# Varying an antibody Fv against a bacterial FHA domain-containing protein

Target, a bacterial FHA domain-containing protein: MSNEPRLPTLVNQATGERYVLNDPSIKMGRADDNQVILPDDGYASASHARIFWDNGIWWIEDLGSSNGTSVNDQLLTKPHQLAPLDVIKVGRTFFRIE

Starting Fv, with each chain numbered sequentially: VH: QVQLVESGGGVVRPGRSLRLSCAASGFTFSDYSMNWVRQAPGKGLEWVAYINPDGSRKYYRDSVKGRFTISRDDSKNTLYLQMNSLRTEDTAVYYCARTYFKFSGSSYGRKNMDVWGLGTTVTVSS VL: DIVMTQSPLSLSVTPGEPASISCRSSQSLLYLGGLNFLDWYLQKPGHSPQLLIYLASYRASGVPDRFSGSGSGTEYTLKISRVEAEDVGVYYCMQSLEYPHTFGQGTKLEIK

All structures and outcomes here were computed predictions, and none was checked by experiment.

## Contacts across the heavy and light chains

Step 1 combined heavy F101->Q with light L32->F, and the variant seemed, by prediction, to bind far less strongly than the starting design. Heavy F101 in CDR-H3 had rested against target N55, while light L32 in CDR-L1 had lain among target P8, W58, P84, I97 and E98. The variant could not be placed reliably on the target, so its contacts could not show which mutation mattered. Neither was kept.

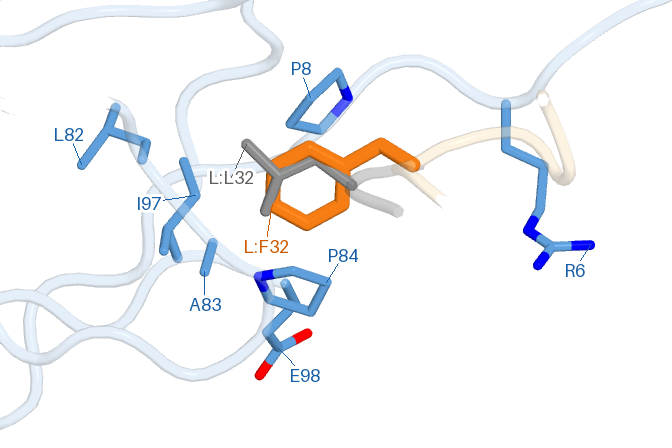
Light L32->F, with the old side chain in gray, the new one in orange, and target residues including P8, P84 and I97 in blue. These views use one predicted model apiece and draw its polar contacts as dashes; the discussion ignores those that don't recur across predictions.

Step 2 paired heavy R57->N with light Y58->H, and the predicted effect on binding was strongly negative. Heavy R57 in CDR-H2 had formed a salt bridge with target D54. Light Y58 in CDR-L2 had covered target S2, N3 and E4 and hydrogen-bonded to the E4 backbone. The new pose was uncertain, but losing the charge or the tyrosine's reach could have been responsible.

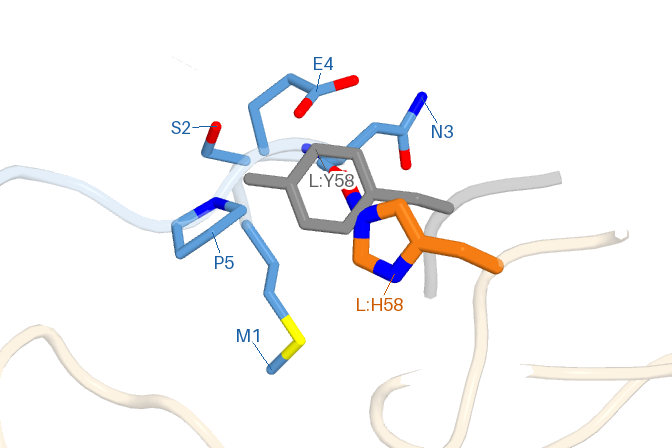
Light Y58->H beside target M1 through P5.

Step 3 tried heavy F103->S with light G33->A. The takeaway was that modelled binding deteriorated sharply. Heavy F103 in CDR-H3 had nestled against target N22, D23, P24, W53 and W58, whereas light G33 had only grazed the target. No dependable pose emerged. A small, polar serine probably could not replace the ring, although the added methyl group in CDR-L1 may also have interfered.

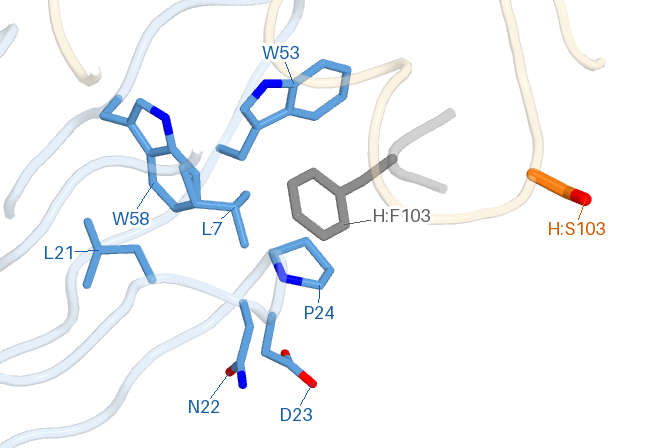
Heavy F103->S, overlaid on the earlier design's pose, near target P24, W53 and W58.

In step 4, after light Y54->P and light L97->I, the predicted affinity was much lower. Light Y54, a framework residue, had made no lasting target contact, and light L97 in CDR-L3 had merely brushed target I57. With the variant's placement unresolved, the contacts did not explain the loss, though proline may have distorted the backbone beside CDR-L2. The starting design remained the best design so far.

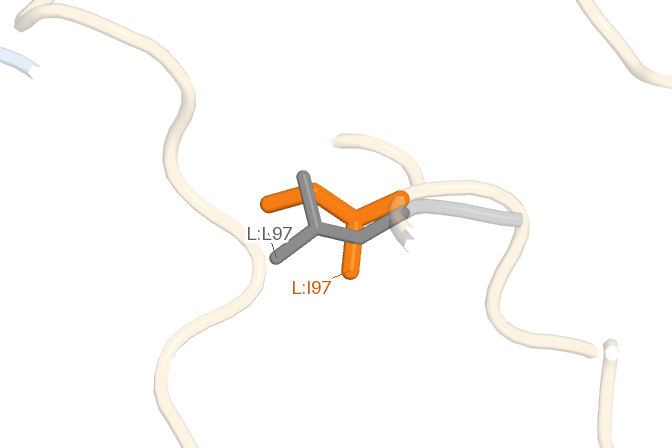
Light L97->I, overlaid on the earlier design's pose, with no target residue near enough to draw.

## CDR-L1 and the turn at target N55

Step 5 made light L32->F alone, and this variant appeared in the prediction to bind more strongly than the starting design. The ring kept leucine's contacts with target P8, P84, I97 and E98, gave up W58, and reached L82 and A83. It probably covered this largely nonpolar patch more fully.

Elsewhere, heavy F103 gained contact with target L7 and heavy S107 with target E4, while heavy Y50 lost its hydrogen bond to target N55 and light Y58 lost touch with target N3. The variant became the best design so far, which implicated heavy F101->Q in the result of step 1.

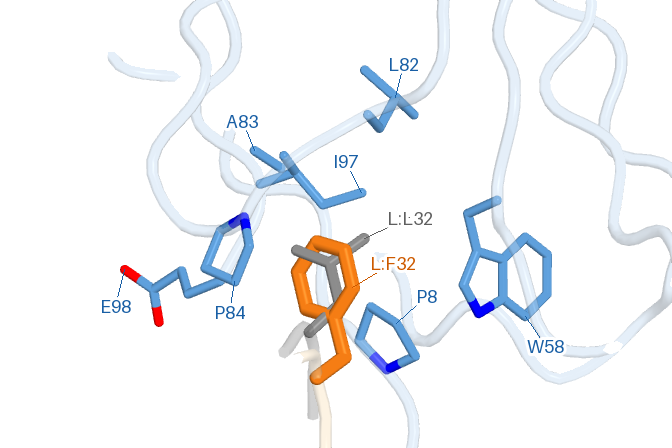
Light L32->F among target P8, W58, L82, A83, P84, I97 and E98.

Step 6 introduced light F37->T, and its computed effect on binding was strongly negative. This CDR-L1 phenylalanine had leaned on target G56 and I57, whereas threonine made no consistent contact. Glycine leaves the backbone accessible to a flat ring, and the short threonine probably could not span the gap. Light F37 was retained.

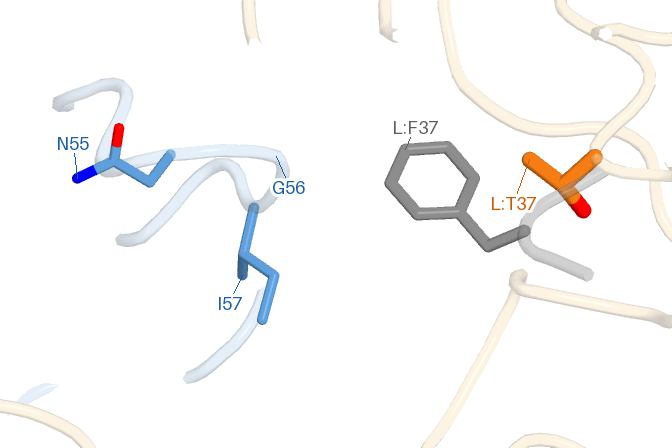
Light F37->T beside target N55, G56 and I57.

For step 7, heavy R57->K with heavy T99->A, the upshot was a steep decline in predicted binding. In the best design so far, heavy R57 lay against target F52 and D54, and heavy T99 in CDR-H3 skimmed target N55. The variant had no trustworthy pose. Lysine kept the charge but lacked arginine's flat end group, and alanine may have weakened support for the loop. Both mutations were dropped.

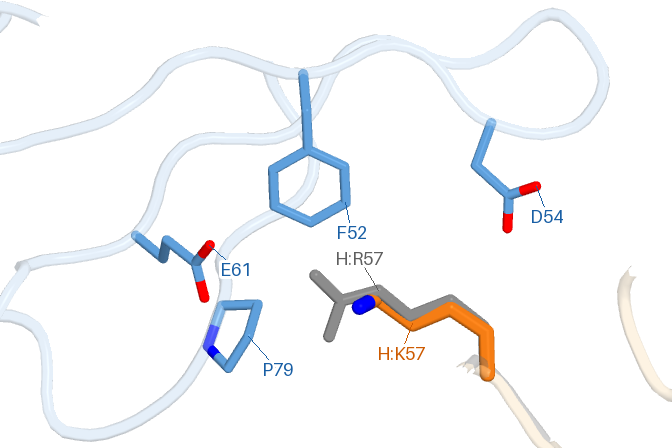
Heavy R57->K, overlaid on the earlier design's pose, near target F52, D54 and E61.

In step 8, after heavy F101->N and light Y31->V, the expected affinity was far lower. Heavy F101 had touched target W53 and N55. Light Y31 in CDR-L1 had fitted against target I57, L82 and P84 while hydrogen-bonding to the backbone of W58 and L82. Valine's side chain could not supply those bonds, a plausible cause, but the pose was unsettled and the two mutations were not separated. The pair was discarded.

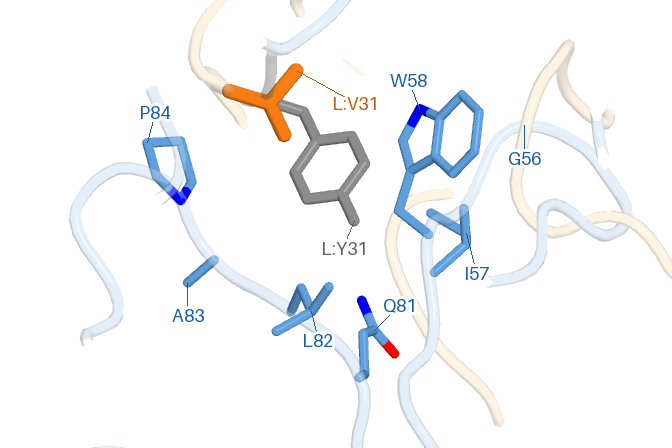
Light Y31->V, overlaid on the earlier design's pose, near target I57, W58, L82 and P84.

## Along CDR-H3

Step 9 joined heavy S107->T to heavy Y108->F, and the modelled variant seemed to bind much less strongly than the best design so far. Threonine still touched target E4 but lost serine's hydrogen bond to it. Phenylalanine kept tyrosine's contacts with target P5 and W53 but lost L7. Either loss may have mattered, so even these conservative mutations were not carried forward.

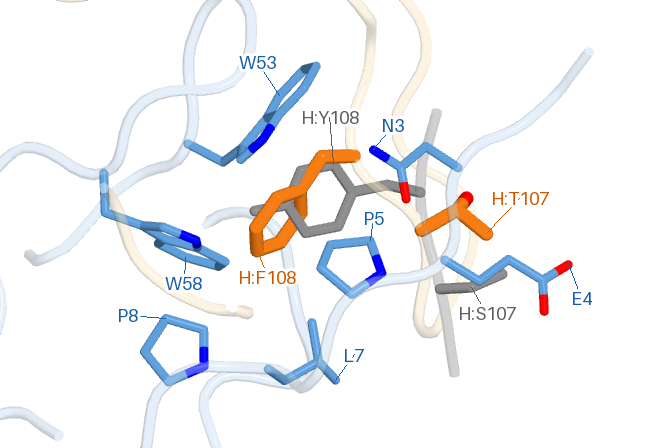
Heavy S107->T and heavy Y108->F near target E4, P5, L7 and W53.

Step 10 tested heavy S104->R with heavy G105->A, and the effect on predicted binding was severely negative. Both original residues had lightly touched target L7, and the glycine also target N22. Such slight contacts did not explain the result, and no reliable new pose was found. The loop may have needed small or flexible residues here to position neighboring heavy F103. Both originals stayed.

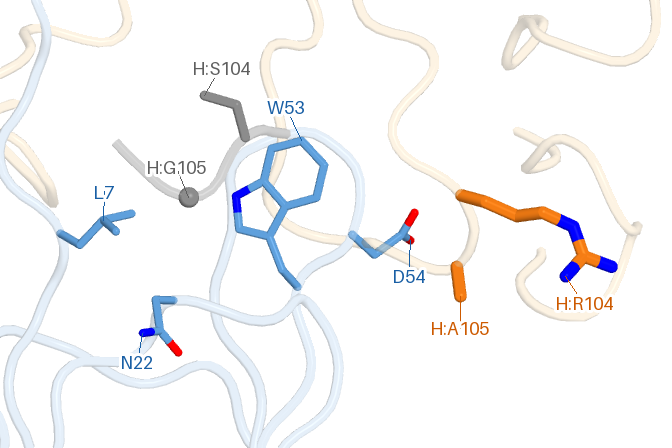
Heavy S104->R and heavy G105->A, overlaid on the earlier design's pose, near target L7, N22 and W53.

Step 11 combined heavy K102->D with heavy F103->G. The takeaway was that computed binding deteriorated greatly. Heavy K102 had scarcely met target W53, but heavy F103 had engaged target L7, N22, D23, P24, W53 and W58. The variant could not be positioned with confidence and was set aside. Removing the ring was the likelier cause, though the charge reversal could have contributed.

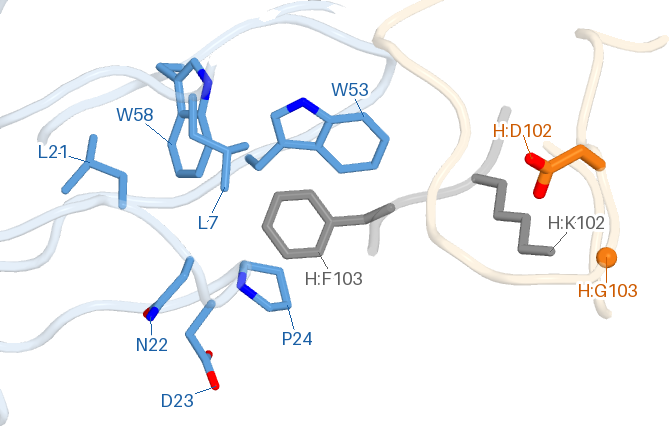
Heavy K102->D and heavy F103->G, overlaid on the earlier design's pose, near target P24, W53 and W58.

In step 12, after heavy R110->T and light Y31->W, the modelled affinity was much lower. Heavy R110 had made only glancing contact with target N55, while light Y31 had bonded to the backbone of target W58 and L82. Tryptophan is bulkier and has no hydroxyl, so it may have fitted that site poorly. This remained a guess for a double mutant with no clear pose, and neither mutation was kept.

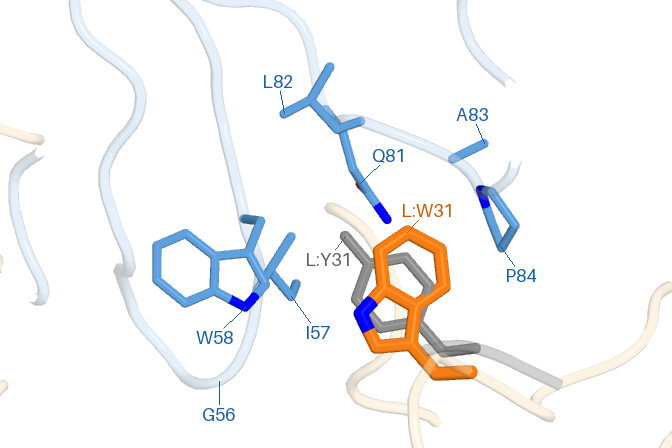
Light Y31->W beside target I57, W58, L82 and P84.

## CDR-H2 and the flanks of CDR-H3

Step 13 paired heavy Y59->F with light E98->R, and the variant seemed, as predicted, to bind more strongly than the best design so far. Heavy position 59 in CDR-H2 rested on target W59 with either ring, and light position 98 in CDR-L3 only grazed target Q81 with either charge. The contacts therefore did not explain the gain. A less polar ring or altered long-range electrostatics might have helped, and both mutations were carried forward.

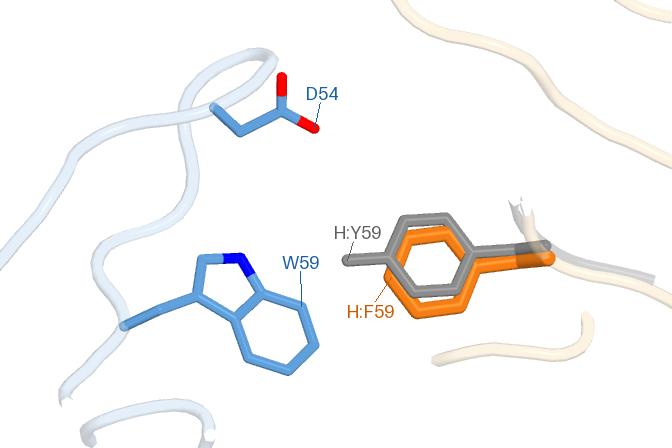
Heavy Y59->F beside target D54 and W59.

Step 14 made heavy R57->Y together with the reversion light F32->L, and the expected effect on binding was strongly negative. Heavy R57 had by then formed a salt bridge with target E61, close to the like charge of target R50. Tyrosine shed both interactions and kept only the contact with target F52. Light L32 regained target W58 but lost L82 and A83. Undoing step 5 probably cost something, as may the missing salt bridge, and the variant was dropped.

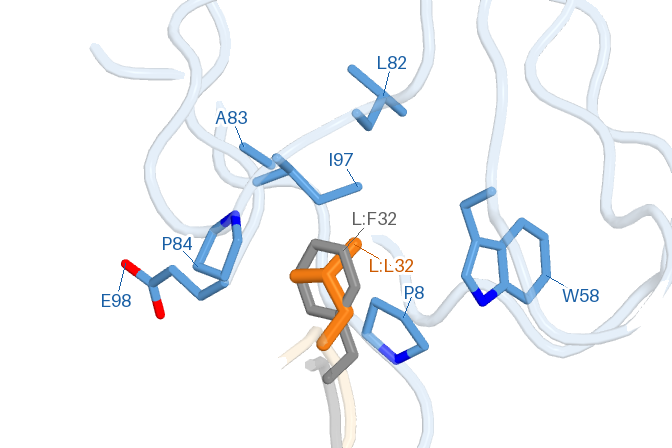
Light F32->L among target P8, W58, L82, A83 and P84.

For step 15, heavy F101->N with heavy K111->H, the upshot was that predicted binding improved. Where phenylalanine had simply lain against target W53 and N55, asparagine hydrogen-bonded to target D54 and the N55 backbone while still touching N55. Histidine also settled against target N55, where lysine had made no steady contact, although heavy R110 lost its packing and backbone hydrogen bond there.

This polar turn plausibly suited a short amide, whereas the longer glutamine of step 1 may have had unsuitable geometry. Neither mutation could take sole credit, and both entered the best design so far.

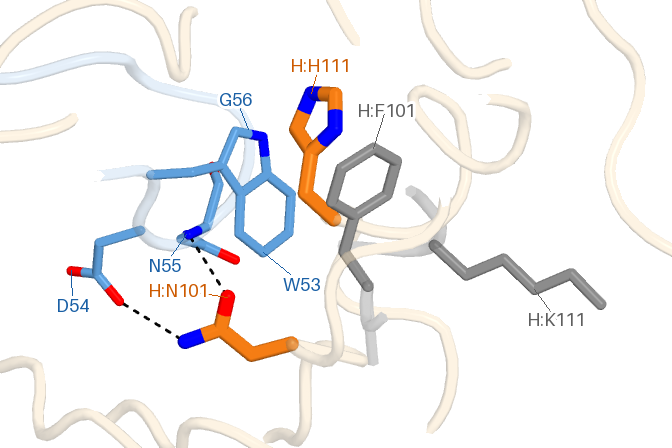
Heavy F101->N and heavy K111->H around target W53, D54, N55 and G56.

## Around target W58

In step 16, after heavy F103->G alone, the computed affinity was far lower. Glycine left no side chain to meet target L7, P24, W53, W58 and their neighbors, and no convincing pose remained. This isolated a mutation from step 11 and supported the inference that the ring anchored CDR-H3. The phenylalanine stayed.

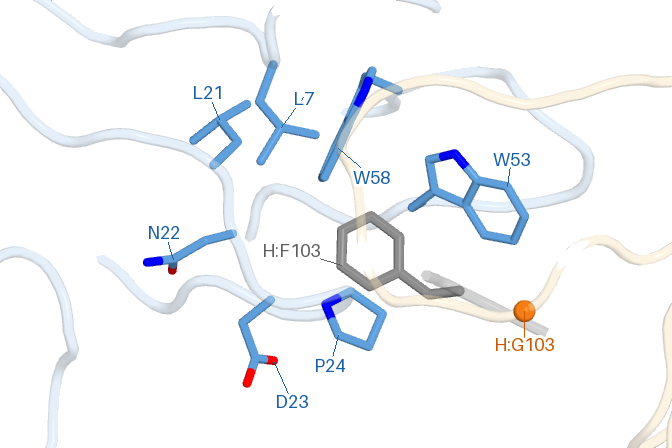
Heavy F103->G, overlaid on the earlier design's pose, near target L7, P24, W53 and W58.

Step 17 tried light Y31->I, and the variant appeared, by prediction, to bind far less strongly than the best design so far. Tyrosine had combined packing against target I57 and P84 with hydrogen bonds to the backbone of target W58 and L82. The isoleucine variant had no dependable placement and was discarded. Together with the valine and tryptophan variants, it suggested that hydrophobic bulk could not replace a ring bearing a well-placed hydroxyl.

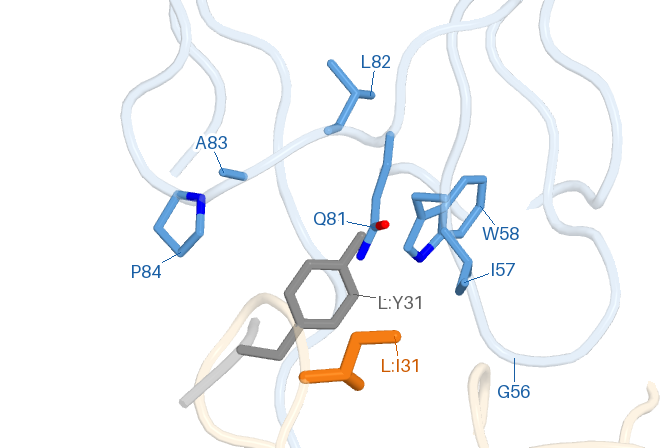
Light Y31->I beside target I57, W58, L82 and P84.

Step 18 combined heavy F103->L with light L35->R, and the modelled effect on binding was strongly negative. Heavy L103 held on to target P24 and W53 but lost L7, N22, D23 and W58. In CDR-L1, arginine touched target P5 as leucine had. Heavy H111 gained contacts with target G56 and I57 and a hydrogen bond to the N55 backbone, apparently without compensating. An underfilled site at heavy 103 was the likeliest explanation, though the new charge could not be excluded. Neither mutation was kept.

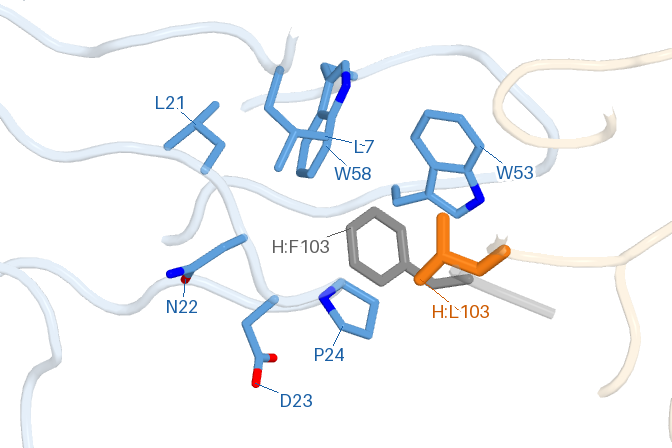
Heavy F103->L among target L7, N22, D23, P24, W53 and W58.

## The whole interface

The best design overall came from step 15 and was predicted to bind far more strongly than the start. It carried heavy Y59->F, F101->N and K111->H, with light L32->F and E98->R.

Its sequence was: VH: QVQLVESGGGVVRPGRSLRLSCAASGFTFSDYSMNWVRQAPGKGLEWVAYINPDGSRKFYRDSVKGRFTISRDDSKNTLYLQMNSLRTEDTAVYYCARTYNKFSGSSYGRHNMDVWGLGTTVTVSS VL: DIVMTQSPLSLSVTPGEPASISCRSSQSLLYFGGLNFLDWYLQKPGHSPQLLIYLASYRASGVPDRFSGSGSGTEYTLKISRVEAEDVGVYYCMQSLRYPHTFGQGTKLEIK

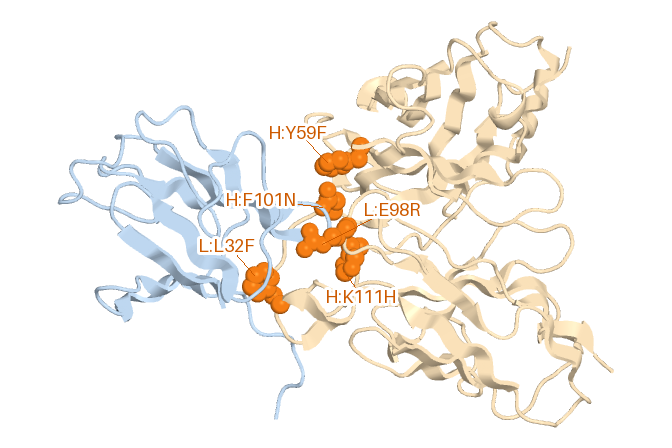
The whole final complex, with the target in pale blue, the binder in pale orange, and side chains that differ from the start as orange spheres.

The predictions favored an interface carried by aromatic side chains: phenylalanine at heavy 103 against target P24, W53 and W58, tyrosine at light 31 to bond with the target backbone, phenylalanine at light 32 on the patch around target P84, and phenylalanine at light 37 over target G56 and I57. Single mutations supported each choice.

On the weaker evidence of paired mutations, they favored polar partners for target D54 and N55, namely heavy N101, H111 and R57, along with heavy F59 on target W59 accompanied by light R98. They disfavored shrinking the aromatic anchors, as well as the combinations that replaced heavy R57, altered heavy S104 and G105 or S107 and Y108, or put proline into the light framework.